# Nanobody substitutions against a Streptomyces acyl carrier protein

The target is an acyl carrier protein from Streptomyces.

Target sequence: MTQHTAEAVGGGDTDYARVLEEVRGLIAEHLKIPLSEATAATQLLDLPGVDSLKLLQGLLTVEDHFDITFDEDEAPAVRSIGQVAALVVEALNSDRS

Starting nanobody (VHH), numbered sequentially along the chain: QVQLVETGGGLVQTGGSLRLSCKASGRTFSLKLMGWFRQAPGKERDFVAKISTGDGSTTYADSVKGRFTISRDNASNMVYLLMNNLKPEDTAVYYCAATPVDTPDGTEEAIYLYWGQGTQVTVSS

Co-folded model of the target and the binder:
Amino acid sequence: MTQHTAEAVGGGDTDYARVLEEVRGLIAEHLKIPLSEATAATQLLDLPGVDSLKLLQGLLTVEDHFDITFDEDEAPAVRSIGQVAALVVEALNSDRS
Amino acid sequence: QVQLVETGGGLVQTGGSLRLSCKASGRTFSLKLMGWFRQAPGKERDFVAKISTGDGSTTYADSVKGRFTISRDNASNMVYLLMNNLKPEDTAVYYCAATPVDTPDGTEEAIYLYWGQGTQVTVSS
């Protein structure tokens, strides 16, 4: 098991608040929106100029940042930034090896 | 991945009782919170109750405190919502939800990763 790119992991429990902060920043930067508009409740496809391709590209950025791979059956179902962060938490808590 | 399936919805009189069940299957060991949300016609989906899979602590929306009870059977991965003293305003589609996130703010739907298809509860006057 490695934790080389996982900033929130400290022994098996992943800190959702820290992950959410990082995901908010990544998404806001990717979508070029103010951080204040990238809250946990923010519905990604409701944002102006966001389509499925841009959302997918944002998720890939998140995957690269945390060095994880989202479950391909679950990633298309996420709609909110909070859910993206929850998916990251799940991936970091799972054995990557 | 986790699948959630709700059962137990139906038509009930004002003042009556109903018990909803939610069966979780799949990689359920990762789940930290499970709960119930509801959506009345024309309304946003609202928090009802949640339970921690760890210490079993529970939280309820103010509108259901004292009338609804959430409980969990760890062995069967079942979560229940016992609804007593039902009122017409409780009429809604009820959704079971679950998340691998352990947070005090687990009343917001944004953190819930897994959702059931919903079960209709209708409370007649």
């Amino acid at each position: 098991m490695t934790q080389h790119t996982a900033e929130a992991v400290g022994g098996g429990d992943t800190d959702y608040a820290r992950v959410l902060e990082e995901v908010r920043g990544l998404i806001a930067e990717h979508l070029k929106i103010p951080l204040s508009e990238a809250t946990a409740a923010t519905q990604l496809l409701d944002l102006p100029g966001v389509d499925s391709l841009k959302l997918l590209q944002g998720l890939l950025t998140v995957e690269d940042h945390f060095d994880i791979t989202f479950d391909e059956d679950e990633a298309p179902a996420v709609r909110s930034i909070g859910q993206v962060a929850a998916l990251v938490v799940e991936a970091l808590n799972s054995d990557r090896s | 991945q986790v699948q959630l399936v709700e059962t137990g919805g139906g038509l009930v009189q004002t003042g009556g009782s109903l018990r909803l069940s939610c069966k979780a299957s799949g990689r359920t060991f990762s789940l930290k919170l499970m709960g119930w949300f509801r959506q009345a016609p024309g309304k946003e989906r609202d928090f009802v109750a949640k339970i921690s899979t760890g210490d079993g602590s529970t939280t309820y929306a103010d509108s259901v405190k004292g009338r609804f009870t959430i409980s969990r059977d760890n062995a069967s991965n079942m979560v229940y919502l016992l609804m007593n003293n039902l009122k017409p305003e409780d009429t809604a589609v009820y959704y079971c939800a679950a998340t691998p996130v352990d947070t005090p703010d687990g009343t917001e739907e944004a953190i819930y990763l897994y959702w059931g298809q919903g079960t209709q509860v209708t409370v007649s006057s």

All structures and outcomes here are computed, and none comes from a measurement.

## Trial 1: S30P

Following S30P, the complex shows impaired predicted binding relative to the starting design. Binder S30, in CDR1, only grazes target E90, and proline makes no lasting contact, although the neighboring binder F29 settles against target E90 and S94. Proline removes a hydroxyl and constrains the backbone, either of which may account for the loss. The starting design remains the parent sequence, the best design so far.

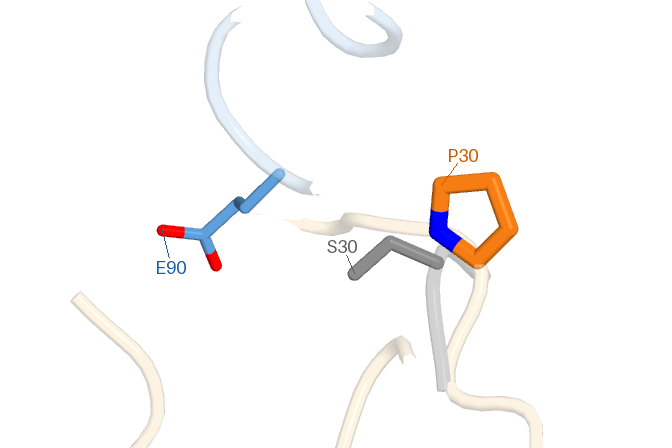
S30P near target E90, with the old side chain in gray, the new one in orange and the target in blue. Here and below, any dashes link polar atoms that lie close in one sampled model; the description keeps to bonds found in a majority of the models.

## Trial 2: P100Y

The P100Y variant is predicted to bind more tightly than the parent sequence. In CDR3, binder P100 rests only on target E90. Tyrosine keeps that contact, adds helix residue L87 of the target, and reaches loop residue E74, with which it packs and hydrogen bonds. A long ring with a polar tip appears well suited to spanning helix and loop.

Binder S30 also gains a hydrogen bond to target E90, binder T103 meets target Y16, and binder A110 shifts from target A40 to A41. Binder Q1 loses its backbone hydrogen bond to target E74, and binder K32 its salt bridge to target D13. P100Y is carried forward.

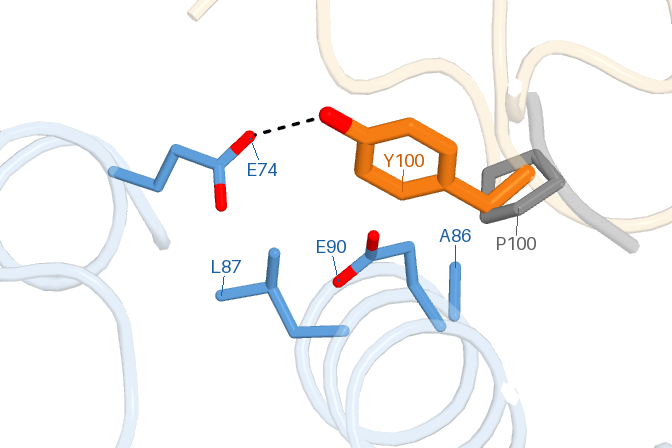
P100Y with target E74, A86, L87 and E90.

## Trial 3: D105S

In the modelled complex, the D105S variant binds less favorably than the parent sequence. Both side chains at this CDR3 position only brush target Y16, and binder A110 regains contact with target A40. The contacts do not explain the decline, and D105 stays.

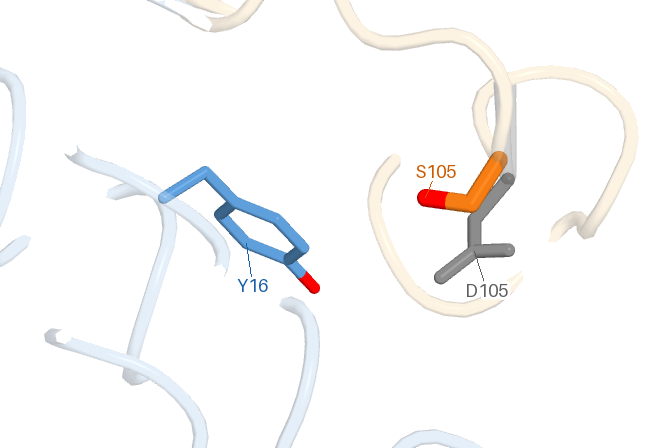
D105S beside target Y16.

## Trial 4: K32V+V101Y+L113M

Compared with the parent sequence, K32V+V101Y+L113M produces much looser predicted binding. Beforehand, binder K32 in CDR1 hardly reaches target N93. In CDR3, binder V101 sits against target Y16, A86 and V89, and binder L113 against target Q83, A86 and L87.

The variant cannot be placed reliably on the target. Tyrosine may be too bulky for the space valine fills, but the three effects cannot be separated. None of the substitutions is kept.

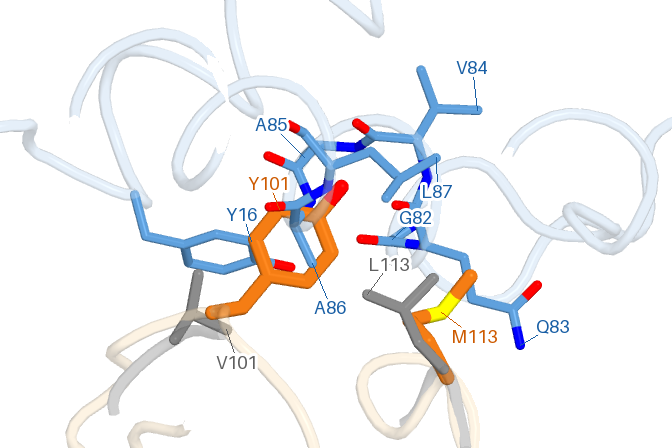
V101Y and L113M laid onto the parent's pose, with target Y16 and G82 through L87.

## Trial 5: L33A+Y114F

Introducing L33A+Y114F raises the binder's predicted affinity. Position 33 in CDR1 has no stable target contact before or after. In CDR3, binder Y114 hydrogen bonds to target E74, whereas phenylalanine, lacking the hydroxyl, packs against it. Binder Q1 recovers its backbone hydrogen bond to E74, and binder A110 again meets target A40.

The hydroxyl may be dispensable because binder Y100 already offers one to the same glutamate. Either substitution could supply the gain, and both enter the parent sequence.

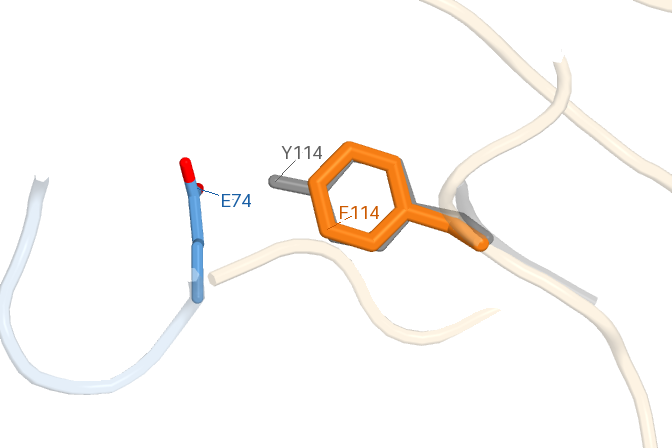
Y114F next to target E74.

## Trial 6: S30A+Y100F+F114L

The S30A+Y100F+F114L variant's engagement with the target is predicted to fade sharply. Removing hydroxyls costs binder position 30 its hydrogen bond to target E90, and position 100 its bond to target E74. Binder F100 still lies against both glutamates but leaves target L87, while binder L114 has no lasting contact.

Binder L113 slides from target A86 toward A77 and V78. Binder Q1 also loses its bond to target E74, and binder A110 its contact with target A41. Depriving the carboxylates of donors is a plausible cause, though no substitution is isolated. The parent sequence is unchanged.

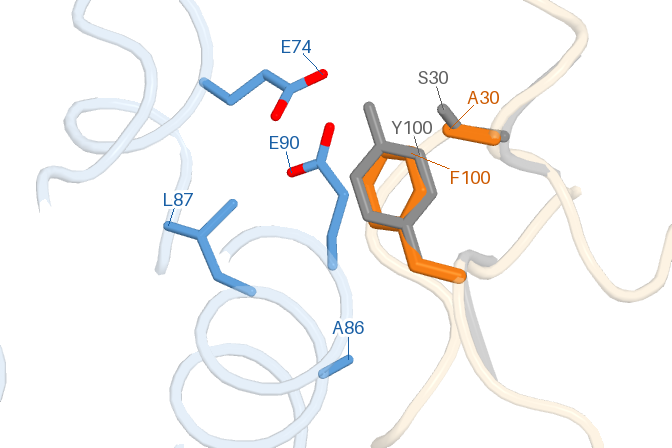
Y100F and S30A with target E74, A86, L87 and E90.

## Trial 7: T103A+T107V+I111A

Following T103A+T107V+I111A, all in CDR3, the complex shows improved predicted binding. Binder T103 and I111 both lean on target Y16 in the parent sequence, and of the two alanines only A111 still does. Binder position 107 has no settled contact in either form.

Binder E108 now packs against target Y16 and hydrogen bonds to it, and binder R27 forms a salt bridge with target D71. Smaller side chains around the tyrosine may make room for E108, although the gain can only be assigned to the set. All three substitutions are carried forward.

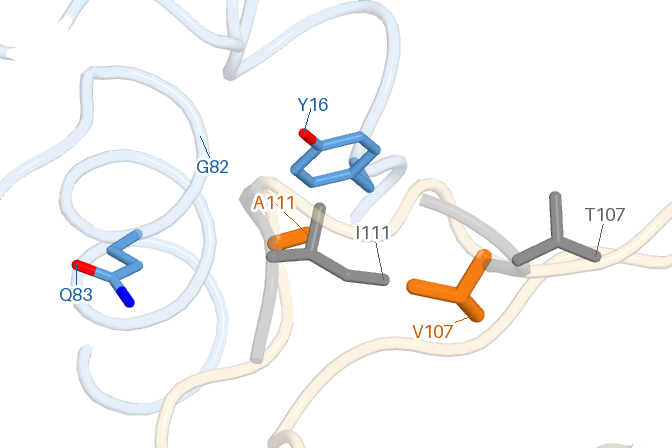
I111A and T107V with target Y16, G82 and Q83.

## Trial 8: Y112L

The Y112L variant is predicted to bind less tightly than the parent sequence. This CDR3 residue hydrogen bonds to target Q83 through its backbone, and leucine preserves that bond, so the contacts leave the result unexplained. The ring may help support the loop's shape. Y112 is retained.

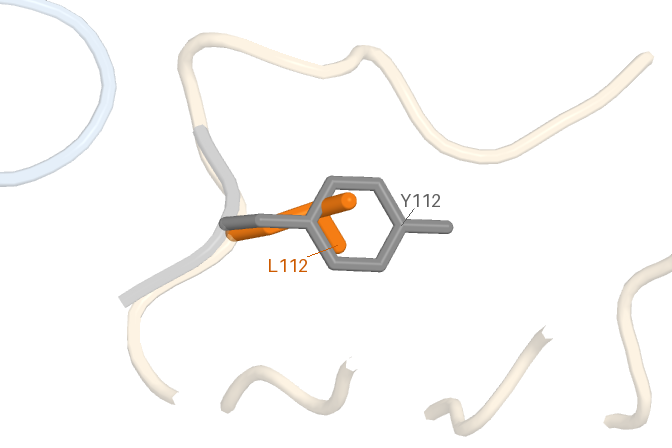
Y112L, with no target residue near enough to draw.

## Trial 9: A110V+Y112V

In the modelled complex, A110V+Y112V binds far less favorably than the parent sequence. Binder V110 still touches target A40 and A41, and both positions keep their backbone hydrogen bonds to target Q83. However, the backbone bond from binder position 110 to target S80 disappears, and binder E108 lets go of target Y16. A branched valine at either position may distort this stretch of CDR3. Neither is kept.

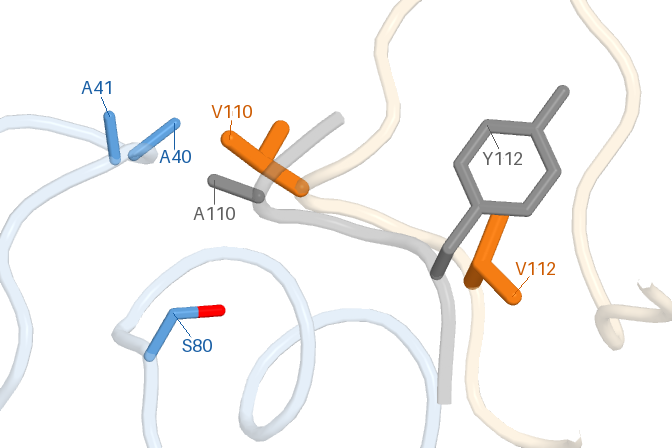
A110V and Y112V with target A40, A41 and S80.

## Trial 10: F114R

Compared with the parent sequence, F114R produces much looser predicted binding. Binder F114 lies against target E74, so arginine could in principle form a salt bridge there, yet the variant has no dependable binding orientation. The position seems to need a flat ring more than a complementary charge. F114 stays.

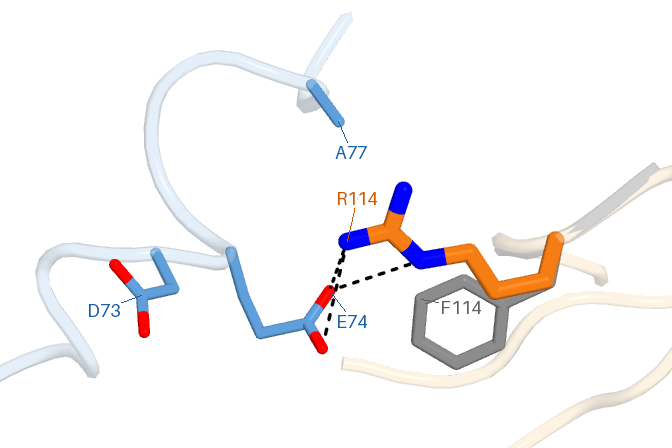
F114R with target D73, E74 and A77.

## Trial 11: A111V

Introducing A111V lowers the binder's predicted affinity. Valine keeps alanine's contact with target Y16 and adds target G82, and binder A103 also reaches Y16. Binder E108, however, loses both its hydrogen bond and its packing with that tyrosine. The added packing apparently fails to repay that loss, which fits the absence of the E108 contact when position 111 is isoleucine. A111 is retained.

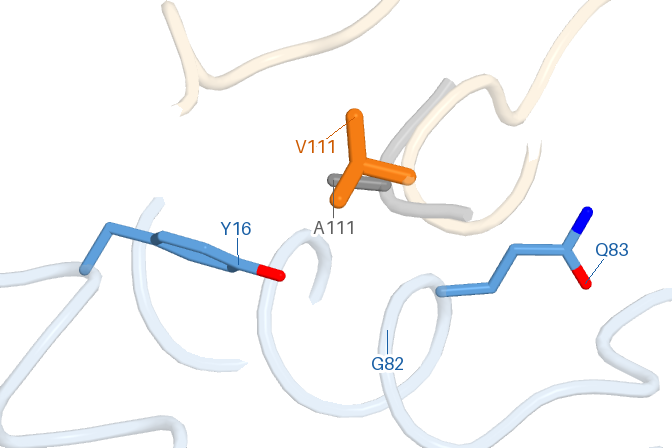
A111V with target Y16, G82 and Q83.

## Trial 12: V101I+A110F+L113H

The V101I+A110F+L113H variant's engagement with the target is expected to weaken greatly. No reliable bound arrangement emerges, so only the old contacts offer clues. Isoleucine enlarges binder V101 where it meets target Y16, A86 and V89. Phenylalanine adds a ring where binder A110 fits against target A40 and A41, and histidine brings polarity to the contact of binder L113 with target A86 and L87. Any of these could spoil the fit, and none is kept.

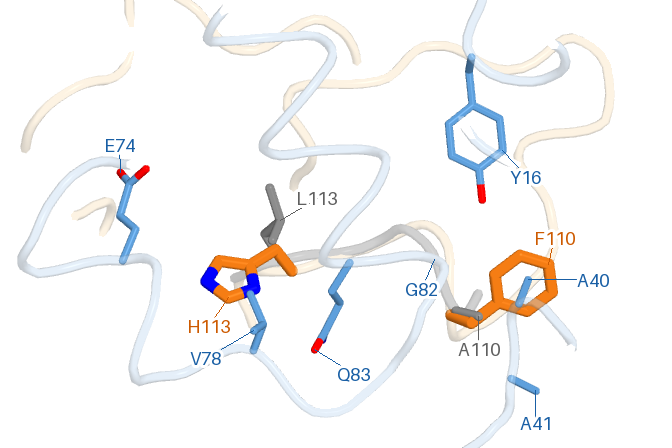
A110F and L113H laid onto the parent's pose, with target Y16, A40, A41, E74, V78, G82 and Q83.

## Trial 13: A111P

Following A111P, the complex shows impaired predicted binding. Proline touches target Y16 as alanine does, but binder E108 loses its hold on Y16 and binder A110 leaves target A41. The proline ring may crowd or reshape the loop. Of the residues tried at binder position 111, only alanine is seen together with the E108 contact, and it stays.

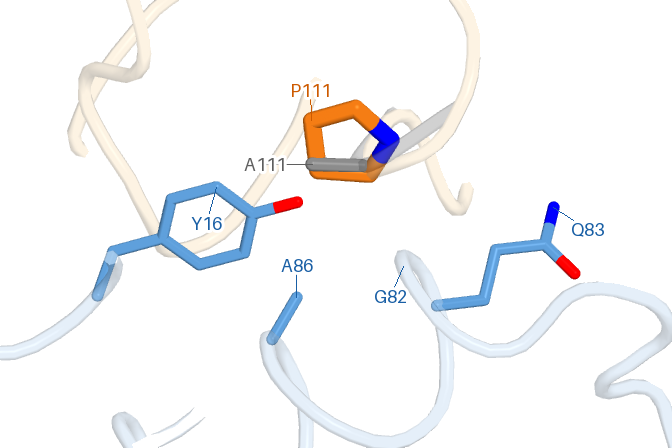
A111P with target Y16, G82, Q83 and A86.

## Trial 14: S30E+F114M

The S30E+F114M variant is predicted to bind much less tightly than the parent sequence. Where binder S30 hydrogen bonds to target E90, glutamate places one negative charge near another. Binder M114 fails to keep the ring's contact with target E74. Binder Y100 also parts from target L87, and binder E108 from target Y16. Repulsion and lost packing may both contribute, and neither substitution is kept.

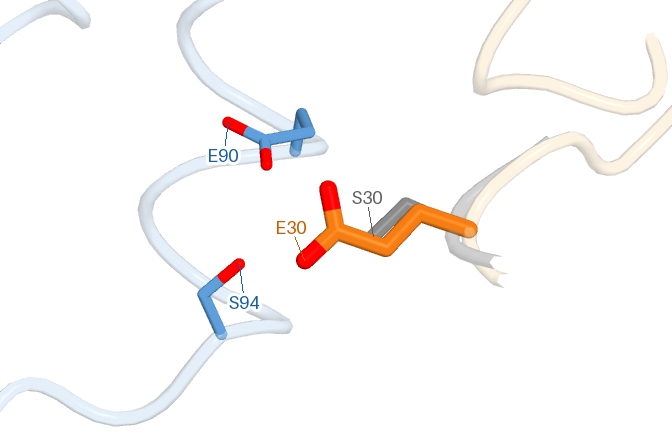
S30E with target E90 and S94.

## Trial 15: L113A

In the modelled complex, the L113A variant binds far less favorably than the parent sequence. Binder L113 covers Q83, A86 and L87 on the target helix, and with alanine the binder has no well-defined placement. Because this substitution comes alone, it points to leucine's nonpolar bulk as a main support of the interface. L113 is retained.

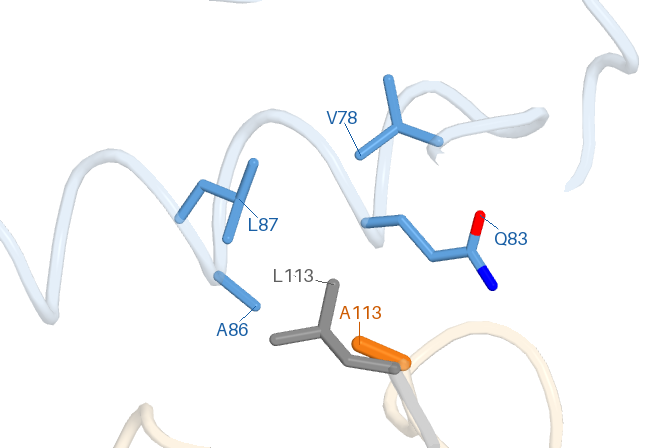
L113A laid onto the parent's pose, with target V78, Q83, A86 and L87.

## Trial 16: V101L+F114S

Compared with the parent sequence, V101L+F114S produces much looser predicted binding. Leucine lengthens the binder side chain facing target Y16, A86 and V89, while serine removes the ring that rests on target E74. The resulting complex is too uncertain to give new contacts, and either change could be responsible. Neither is carried forward.

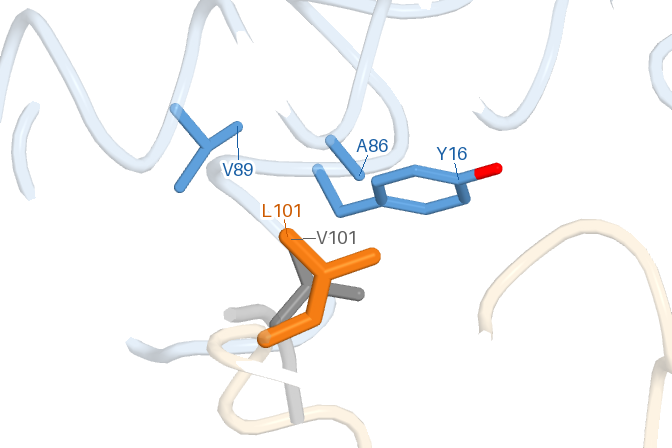
V101L with target Y16, A86 and V89.

## Final design

The best design carries L33A+P100Y+T103A+T107V+I111A+Y114F. It is predicted to bind far better than the starting nanobody, and its interface is modelled with confidence.

Final sequence: QVQLVETGGGLVQTGGSLRLSCKASGRTFSLKAMGWFRQAPGKERDFVAKISTGDGSTTYADSVKGRFTISRDNASNMVYLLMNNLKPEDTAVYYCAATYVDAPDGVEEAAYLFWGQGTQVTVSS

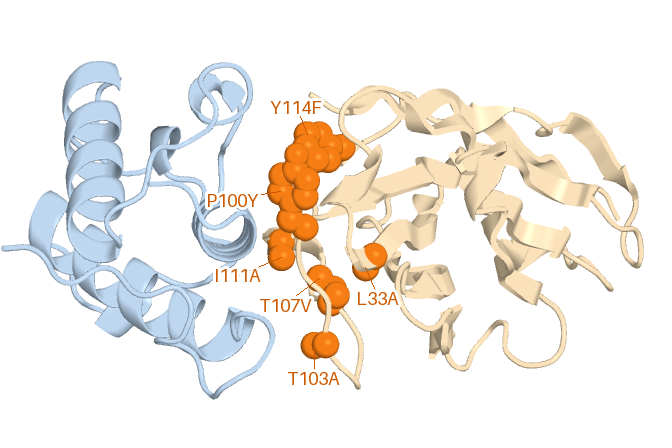
The final complex, with the target in pale blue, the binder in pale orange and side chains that differ from the start as orange spheres.

## What the target wants from a binder

The predictions favor nonpolar CDR3 side chains on the target helix around A86, L87 and V89. Leucine at binder position 113 has the most direct support. Valine suits position 101, although its larger replacements are tried only in combination.

At target E74 and E90, the predictions favor hydroxyl donors and aromatic packing: tyrosine at binder position 100, serine at 30 and a ring at 114. In the final model, binder R27 adds salt bridges to target D71, E74 and E90, and binder Q1 hydrogen bonds to target D73 and E74.

Near target Y16 and Q83, small residues fare best. Alanines at binder positions 110 and 111 appear to allow backbone hydrogen bonds to target S80 and Q83 while letting binder E108 reach target Y16. Binder Y112 and D105 are also preferred, for reasons the contacts do not reveal.

The predictions argue against shortening binder L113, replacing the ring at 114 even with a positive charge, and placing valine or proline at 111. Less directly, the combined substitutions also argue against extra bulk at binder positions 101 and 110, and against an acidic residue facing target E90.